Editing a minibinder against a DUF4298 protein

The target was a DUF4298 domain-containing protein from Dolosicoccus paucivorans, possibly just one domain of it. The site was a helical surface of hydrophobic side chains mixed with charged ones.

Target sequence: MSTPKDFVKMEENYLKVDQAVQSFESELAQFKEIIPNIRTLTNYYGSKEWLKHQQLEKSGEIDYPTTAVLGEDYAYNTLVDVRQIGLEMLEIATELLKEC

Starting binder, 65 residues in three helices: MASIVEILKELFKNALFEGDNEEFLRKLEENLEILRESKPGEEREEFIEVLEEMIEELKEYMEAQ

Predicted starting complex, target first:
């Protein structure tokens, strides 16, 4: 007597879905927590203060291990990625809700 | 799903869409139409209302520019 193959396929499918749901819920909660930091970065990038800090960096006056946020493209590219994540989330939500 | 809605609203409010608002508006409207043609449901109706609100606010913002 052997376990039906169609049952095995359904159990394996359920386990994959369950694992993906748990993983995504964790990542979604973490991303939601970072939104205030995204807002702060958006307001800082290109501001007068950002420009002042860039001048301090050029003068060797910043004493910190990294200064990536002062790069011309690093913060910008991250914010562009955030926008793309928002668009992808819109499409995913629509797909899930249309199938329910 | 409520979490995705909250994220979308915050990203919109951060003005990240200022250069490409036409594309964002088009995406919002496309997804709204897909949902209107789909099977009715309580979560679907809630999401539709959110999309309609975001579209209205985005249109007002774009007209003020």

Structures and binding outcomes alike were computed, based on how a model judged each interface, and none was measured. Every edit was to the binder, and each trial was compared with the baseline, the best design so far.

1. I7K, E10D and D20N replaced an isoleucine nestled among target L28, F31, K32, I35 and M89, a salt bridge to target R39 and a backbone hydrogen bond to target R83. The binder was predicted to lose much of its affinity. No reliable pose emerged, perhaps because lysine brought charge into a largely hydrophobic patch.

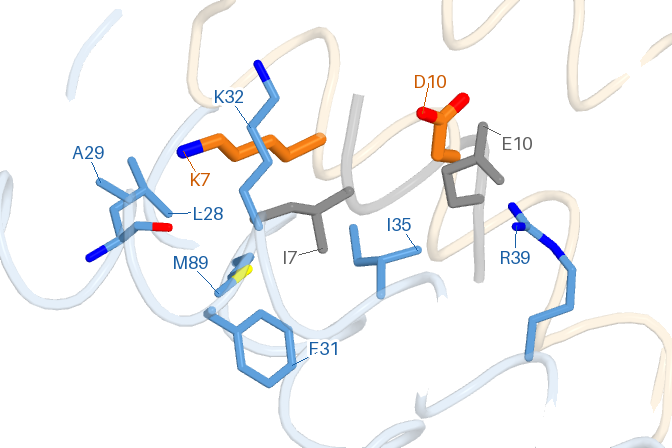
I7K and E10D overlaid on the earlier pose near target F31, I35 and R39, with old side chains gray, new ones orange and target residues blue. Here and below, any dashes link polar atoms that lie close in one sampled model; a bond that most other predictions lack is treated as absent in the text.

2. L11H and N31R changed a helix 1 leucine touching target V82 and a helix 2 asparagine hydrogen-bonded to target T94. The modelled interaction suffered. The placement became uncertain, so polar histidine and bulky arginine were only suspects.

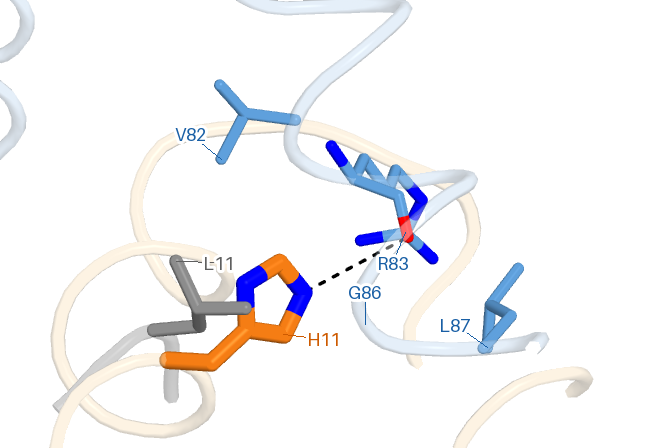
L11H with target V82, R83, G86 and L87.

3. E18I, F24L and R44K changed residues that grazed target R83, rested on L87 and grazed L97, respectively. Predicted affinity rose, and all three edits were kept. Binder I18 reached target Y76, L79, V80 and R83, plausibly covering hydrophobic surface that glutamate could not. Binder K44 hydrogen-bonded to the target L97 backbone, and binder E23 paired with target R83, so credit could not be divided.

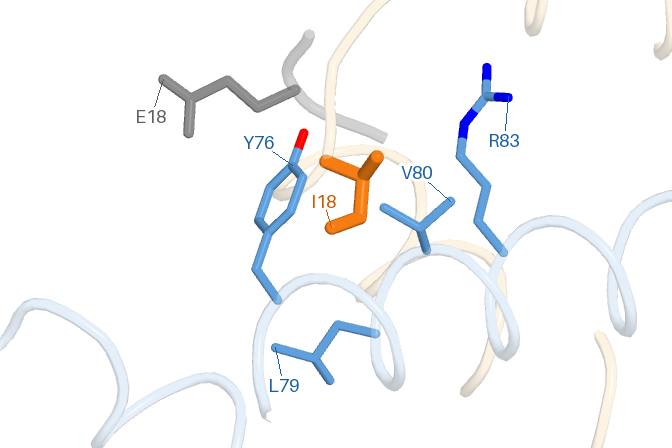
E18I with target Y76, L79, V80 and R83, the old binder overlaid on the new pose.

4. A15M and K39P altered a helix 1 alanine against target R83 and a loop lysine skimming target C100. The binder showed a computed gain in affinity, and both edits joined the baseline. Binder M15 stretched across target R83, G86 and L87, probably using room left by the glycine. The proline made little contact.

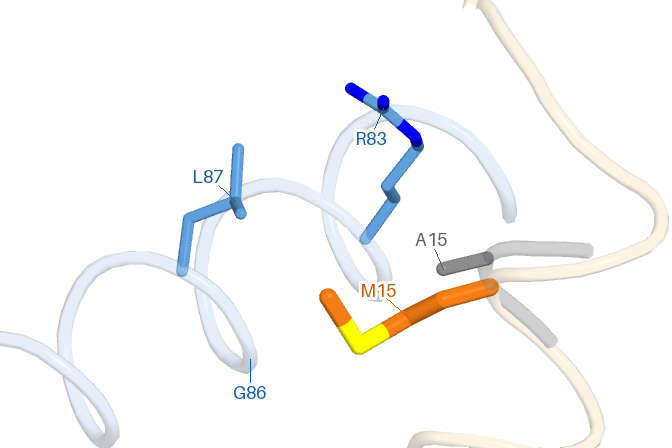
A15M with target R83, G86 and L87.

5. E23Q, L24A, L35M and L51T involved the bridge to target R83, a light touch on R83 and L87, packing on T94 and L97, and packing on L90. The predicted interaction suffered badly. Methionine kept its partners, but the bridge vanished and threonine left target L90, possibly costing hydrophobic cover.

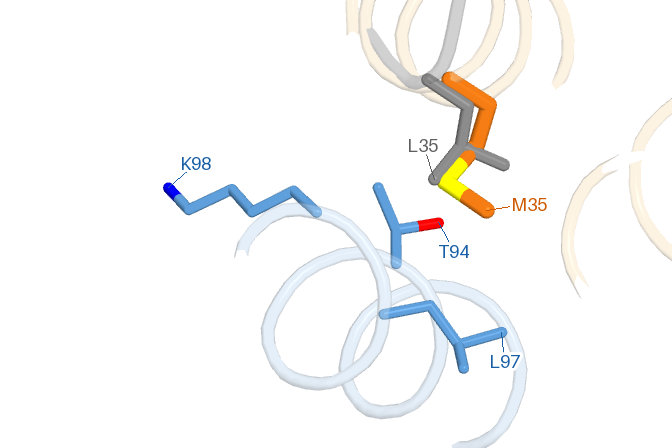
L35M with target T94, L97 and K98.

6. E6N, E10I and L11M replaced helix 1's salt bridges to target K32 and R39 and the leucine now against target F31. Modelled affinity fell. Methionine touched more, including target V82, I85 and M89, but both bridges were gone. Lost charge pairing or crowding could have been responsible.

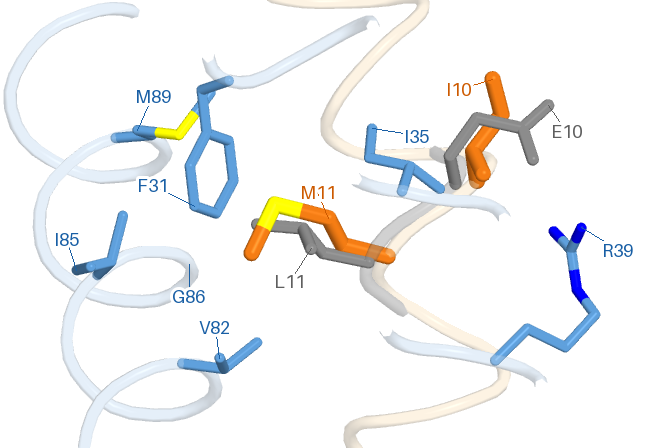
L11M and E10I with target F31, I35, R39 and V82.

7. E23I, K27N and F47W changed the partners of target R83 and E91 and a helix 3 ring on target A93 and L97. A large loss in affinity was predicted. Tryptophan added target L90, but two salt bridges disappeared, which may have outweighed the extra packing.

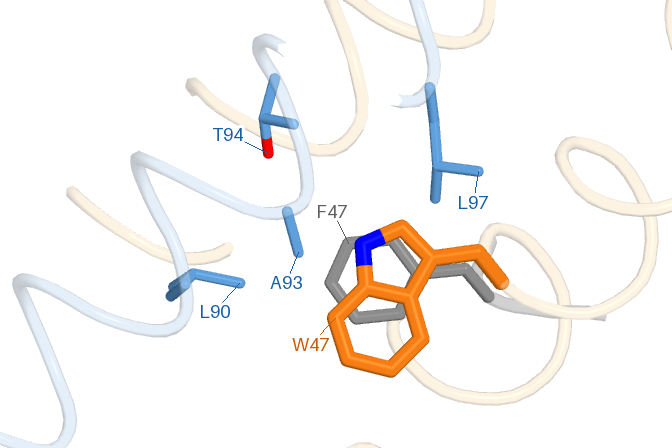
F47W with target L90, A93 and L97.

8. N21D and N31V edited one asparagine brushing target R83 and another lying on target L90 and T94. The computed interaction weakened. Aspartate found no steady partner. Valine retained the packing but could not hydrogen-bond to the target threonine, a plausible cost.

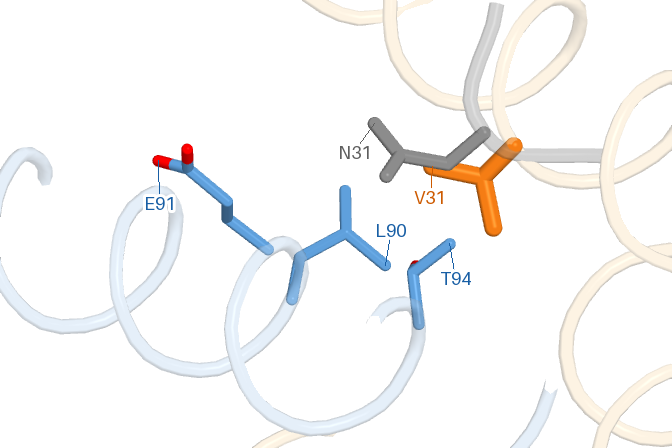
N31V with target L90, E91 and T94.

9. L11V, L24K, L28R and I34F changed residues against target F31, near R83 and L87, against L90, and against T94 and K98, respectively. Predicted affinity fell steeply. The model could not place the binder convincingly, and two new charges beside target leucines may have contributed.

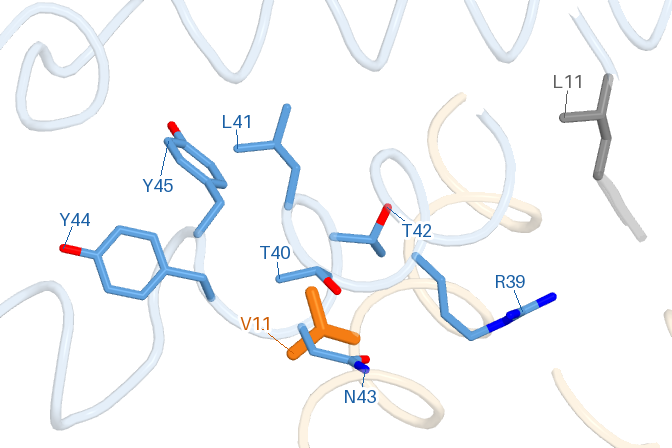
L11V overlaid on the earlier pose, with target R39, T42 and Y45.

10. I4W, I7D, G19E and K27V replaced two helix 1 isoleucines on target L28 and M89, a loop glycine near target R83 and the lysine paired with target E91. The binder was expected to bind far more weakly. Aspartate bridged to target K32, but both it and tryptophan abandoned the hydrophobic patch, a likely penalty. The bridge to target E91 went too.

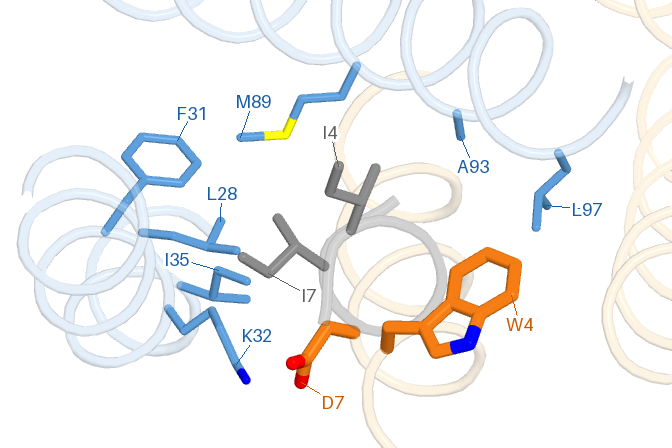
I7D and I4W with target L28, F31, K32 and M89.

11. M1L and I4L exchanged residues lying on target A93, L96 and L97 and on target F24, L28 and M89. The modelled interaction was essentially unaffected, and neither edit was kept. Binder L1 let go of target L96, while binder L4 settled on target M89, I92 and A93, apparently trading similar hydrophobic contacts.

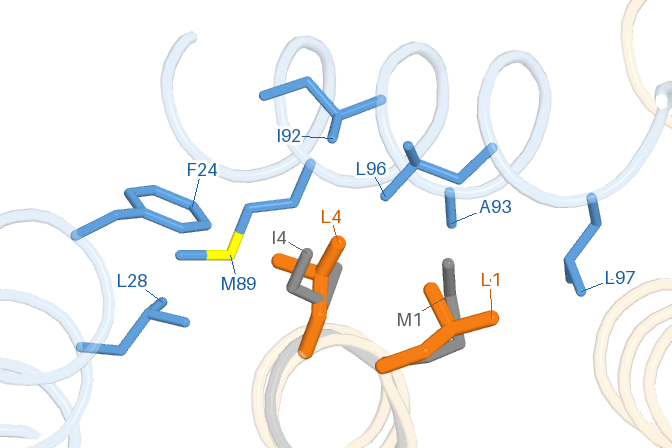
I4L and M1L with target M89, I92, A93 and L97.

12. L11F, N31T, I34Y and F47M altered contacts with target F31, with L90 and T94, with T94 and K98, and with A93 and L97. Computed affinity dropped sharply. With no trustworthy pose, contacts could not explain why, though positions 11 and 31 had featured in earlier losses.

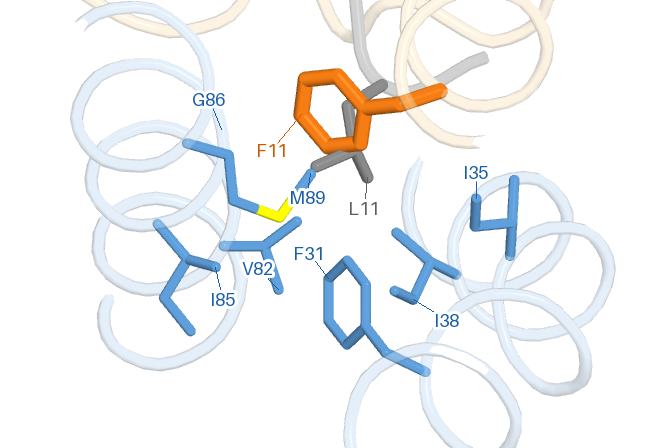
L11F with target F31, V82, I85 and M89.

13. L24Y and L28D replaced helix 2 leucines, one skimming target R83 and L87, the other on target L90. A loss in affinity was predicted. Tyrosine packed more fully, but aspartate sat against target L90, where shielding a charge from water was probably costly.

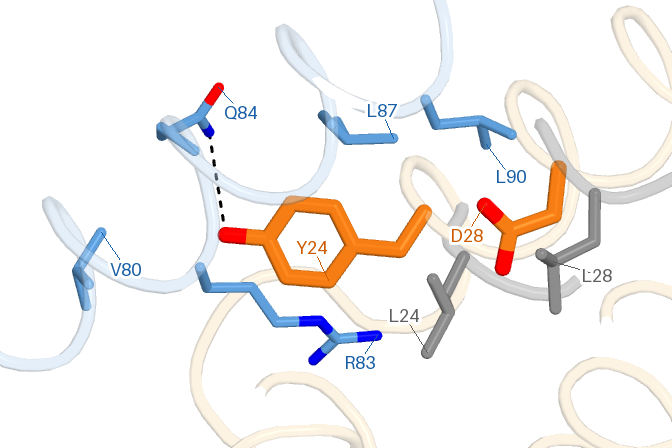
L24Y and L28D with target R83, L87 and L90.

14. E23D and L35H changed the glutamate paired with target R83 and the leucine on target T94 and L97. The predicted interaction suffered greatly. No dependable pose remained to show whether the shorter acid or the polar ring was at fault.

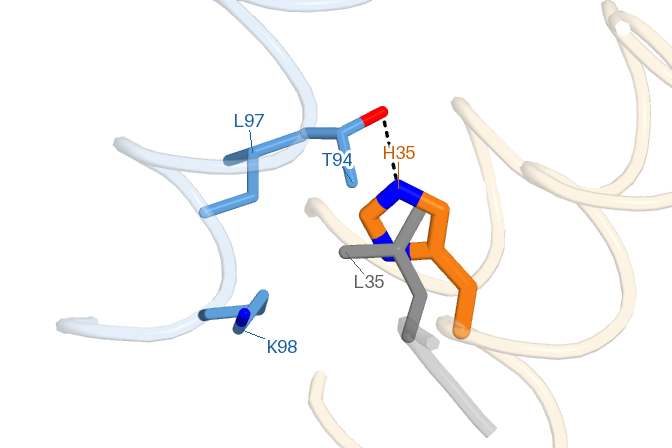
L35H with target T94, L97 and K98.

15. L28E, N31I and K44R changed two residues on target L90 and the lysine bonded to the target L97 backbone. Modelled affinity fell a long way. Glutamate lost contact, and the hydrogen bonds from binder positions 31 and 44 disappeared. The loss again suggested that charge did not suit binder position 28.

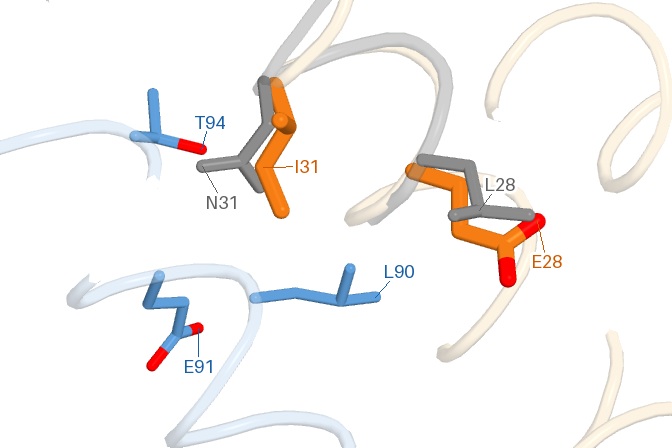
N31I and L28E with target L90, E91 and T94.

16. E10R, D20E, E23Q and S38T involved salt bridges to target R39 and R83, a backbone bond to R83 and packing on K98. The binder showed predicted parity with the baseline, which stayed. Arginine still lay on target I35, glutamine hydrogen-bonded to target R83, and the other two kept their contacts. Neither bridge seemed indispensable.

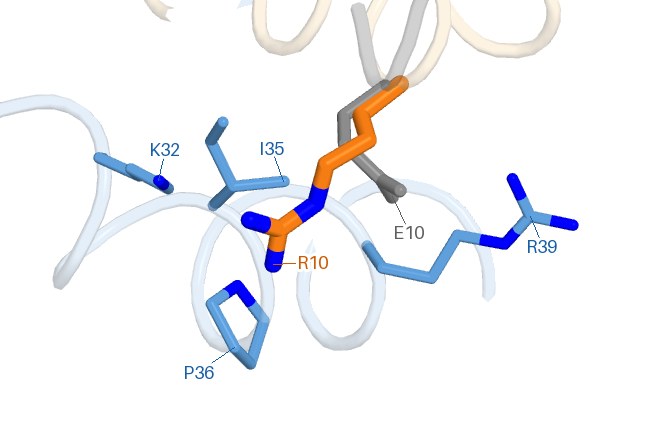
E10R with target K32, I35 and R39.

17. I4L, I7A, N14I and L51I changed the two isoleucines on target L28 and M89, an asparagine hydrogen-bonded to target T42 and a leucine on target L90. The computed interaction benefited, and all four edits were carried forward. Binder I14 spread over target I38, R39 and T42, while binder A7 touched only target K32. New packing at position 14 may have helped, or the smaller alanine may have let helix 1 settle, but no trial separated these effects.

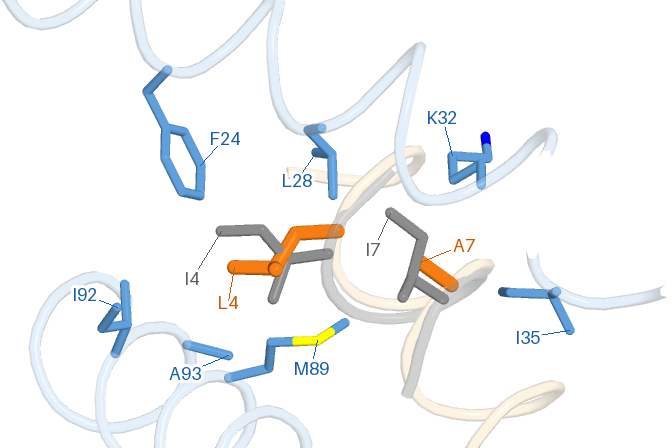
I4L and I7A with target L28, K32, M89 and A93.

18. F17Y and L35S edited a ring grazing target T42 and the leucine on target T94, L97 and K98. Predicted affinity held steady, and the baseline stood. Tyrosine stayed peripheral and serine gave up most of its packing. New contacts from binder K44 and F47 to target L97 and T94 perhaps compensated.

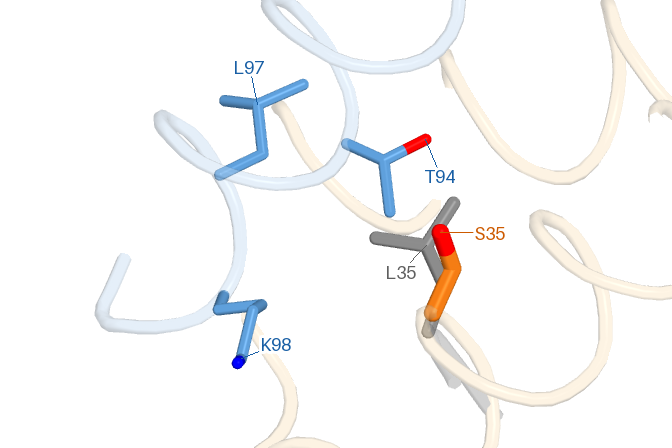
L35S with target T94, L97 and K98.

19. S3M, L11F, I14F and E23W replaced a hydrogen bond to target K32, packing on F31 and V82, packing on I38, R39 and T42, and the bridge to R83. A large loss in affinity was computed. Binder F11 touched more of the target, but both polar links vanished, and the two rings may have crowded helix 1.

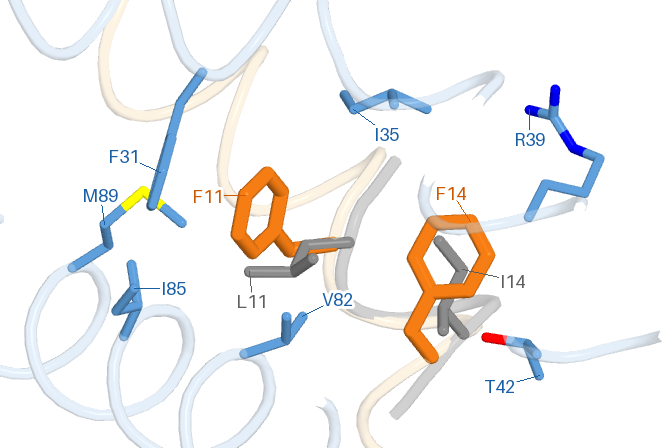
L11F and I14F with target F31, I35, R39 and V82.

The best design came from trial 17 and carried I4L, I7A, N14I, A15M, E18I, F24L, K39P, R44K and L51I. Its interface was modelled with confidence, and it was predicted to bind far better than the start.

Final sequence: MASLVEALKELFKIMLFIGDNEELLRKLEENLEILRESPPGEEKEEFIEVIEEMIEELKEYMEAQ

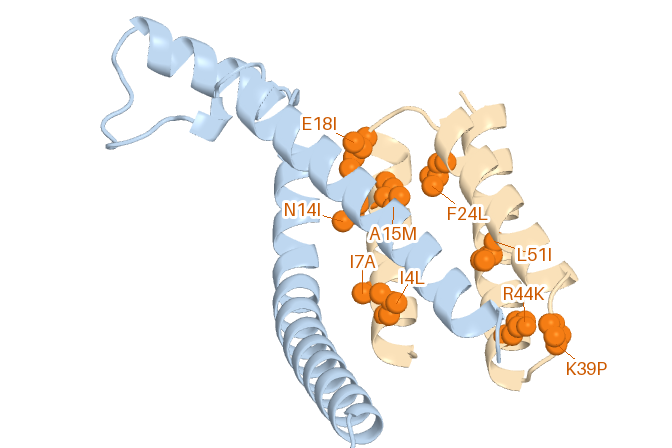
The final complex, target pale blue and binder pale orange, with side chains changed from the start as orange spheres.

Although edits always came in groups, the predictions favored a consistent pattern. Helix 1 did best with aliphatic side chains: binder L4 and L8 on target M89, L11 on target F31 and V82, I14 on target I38 and T42, M15 over target G86, and I18 on target L79. Target L90 was best covered by binder L28, F47 and I51. Among polar contacts, the predictions favored binder N31 bonded to target T94, K44 at the target L97 backbone, and glutamate or possibly glutamine at position 23 facing target R83.

They disfavored charge at binder positions 7 and 28, and every variant that replaced binder L11, K27, N31, I34 or F47 fared worse. Bulkier side chains that merely touched more of the target were no guarantee of better predicted binding.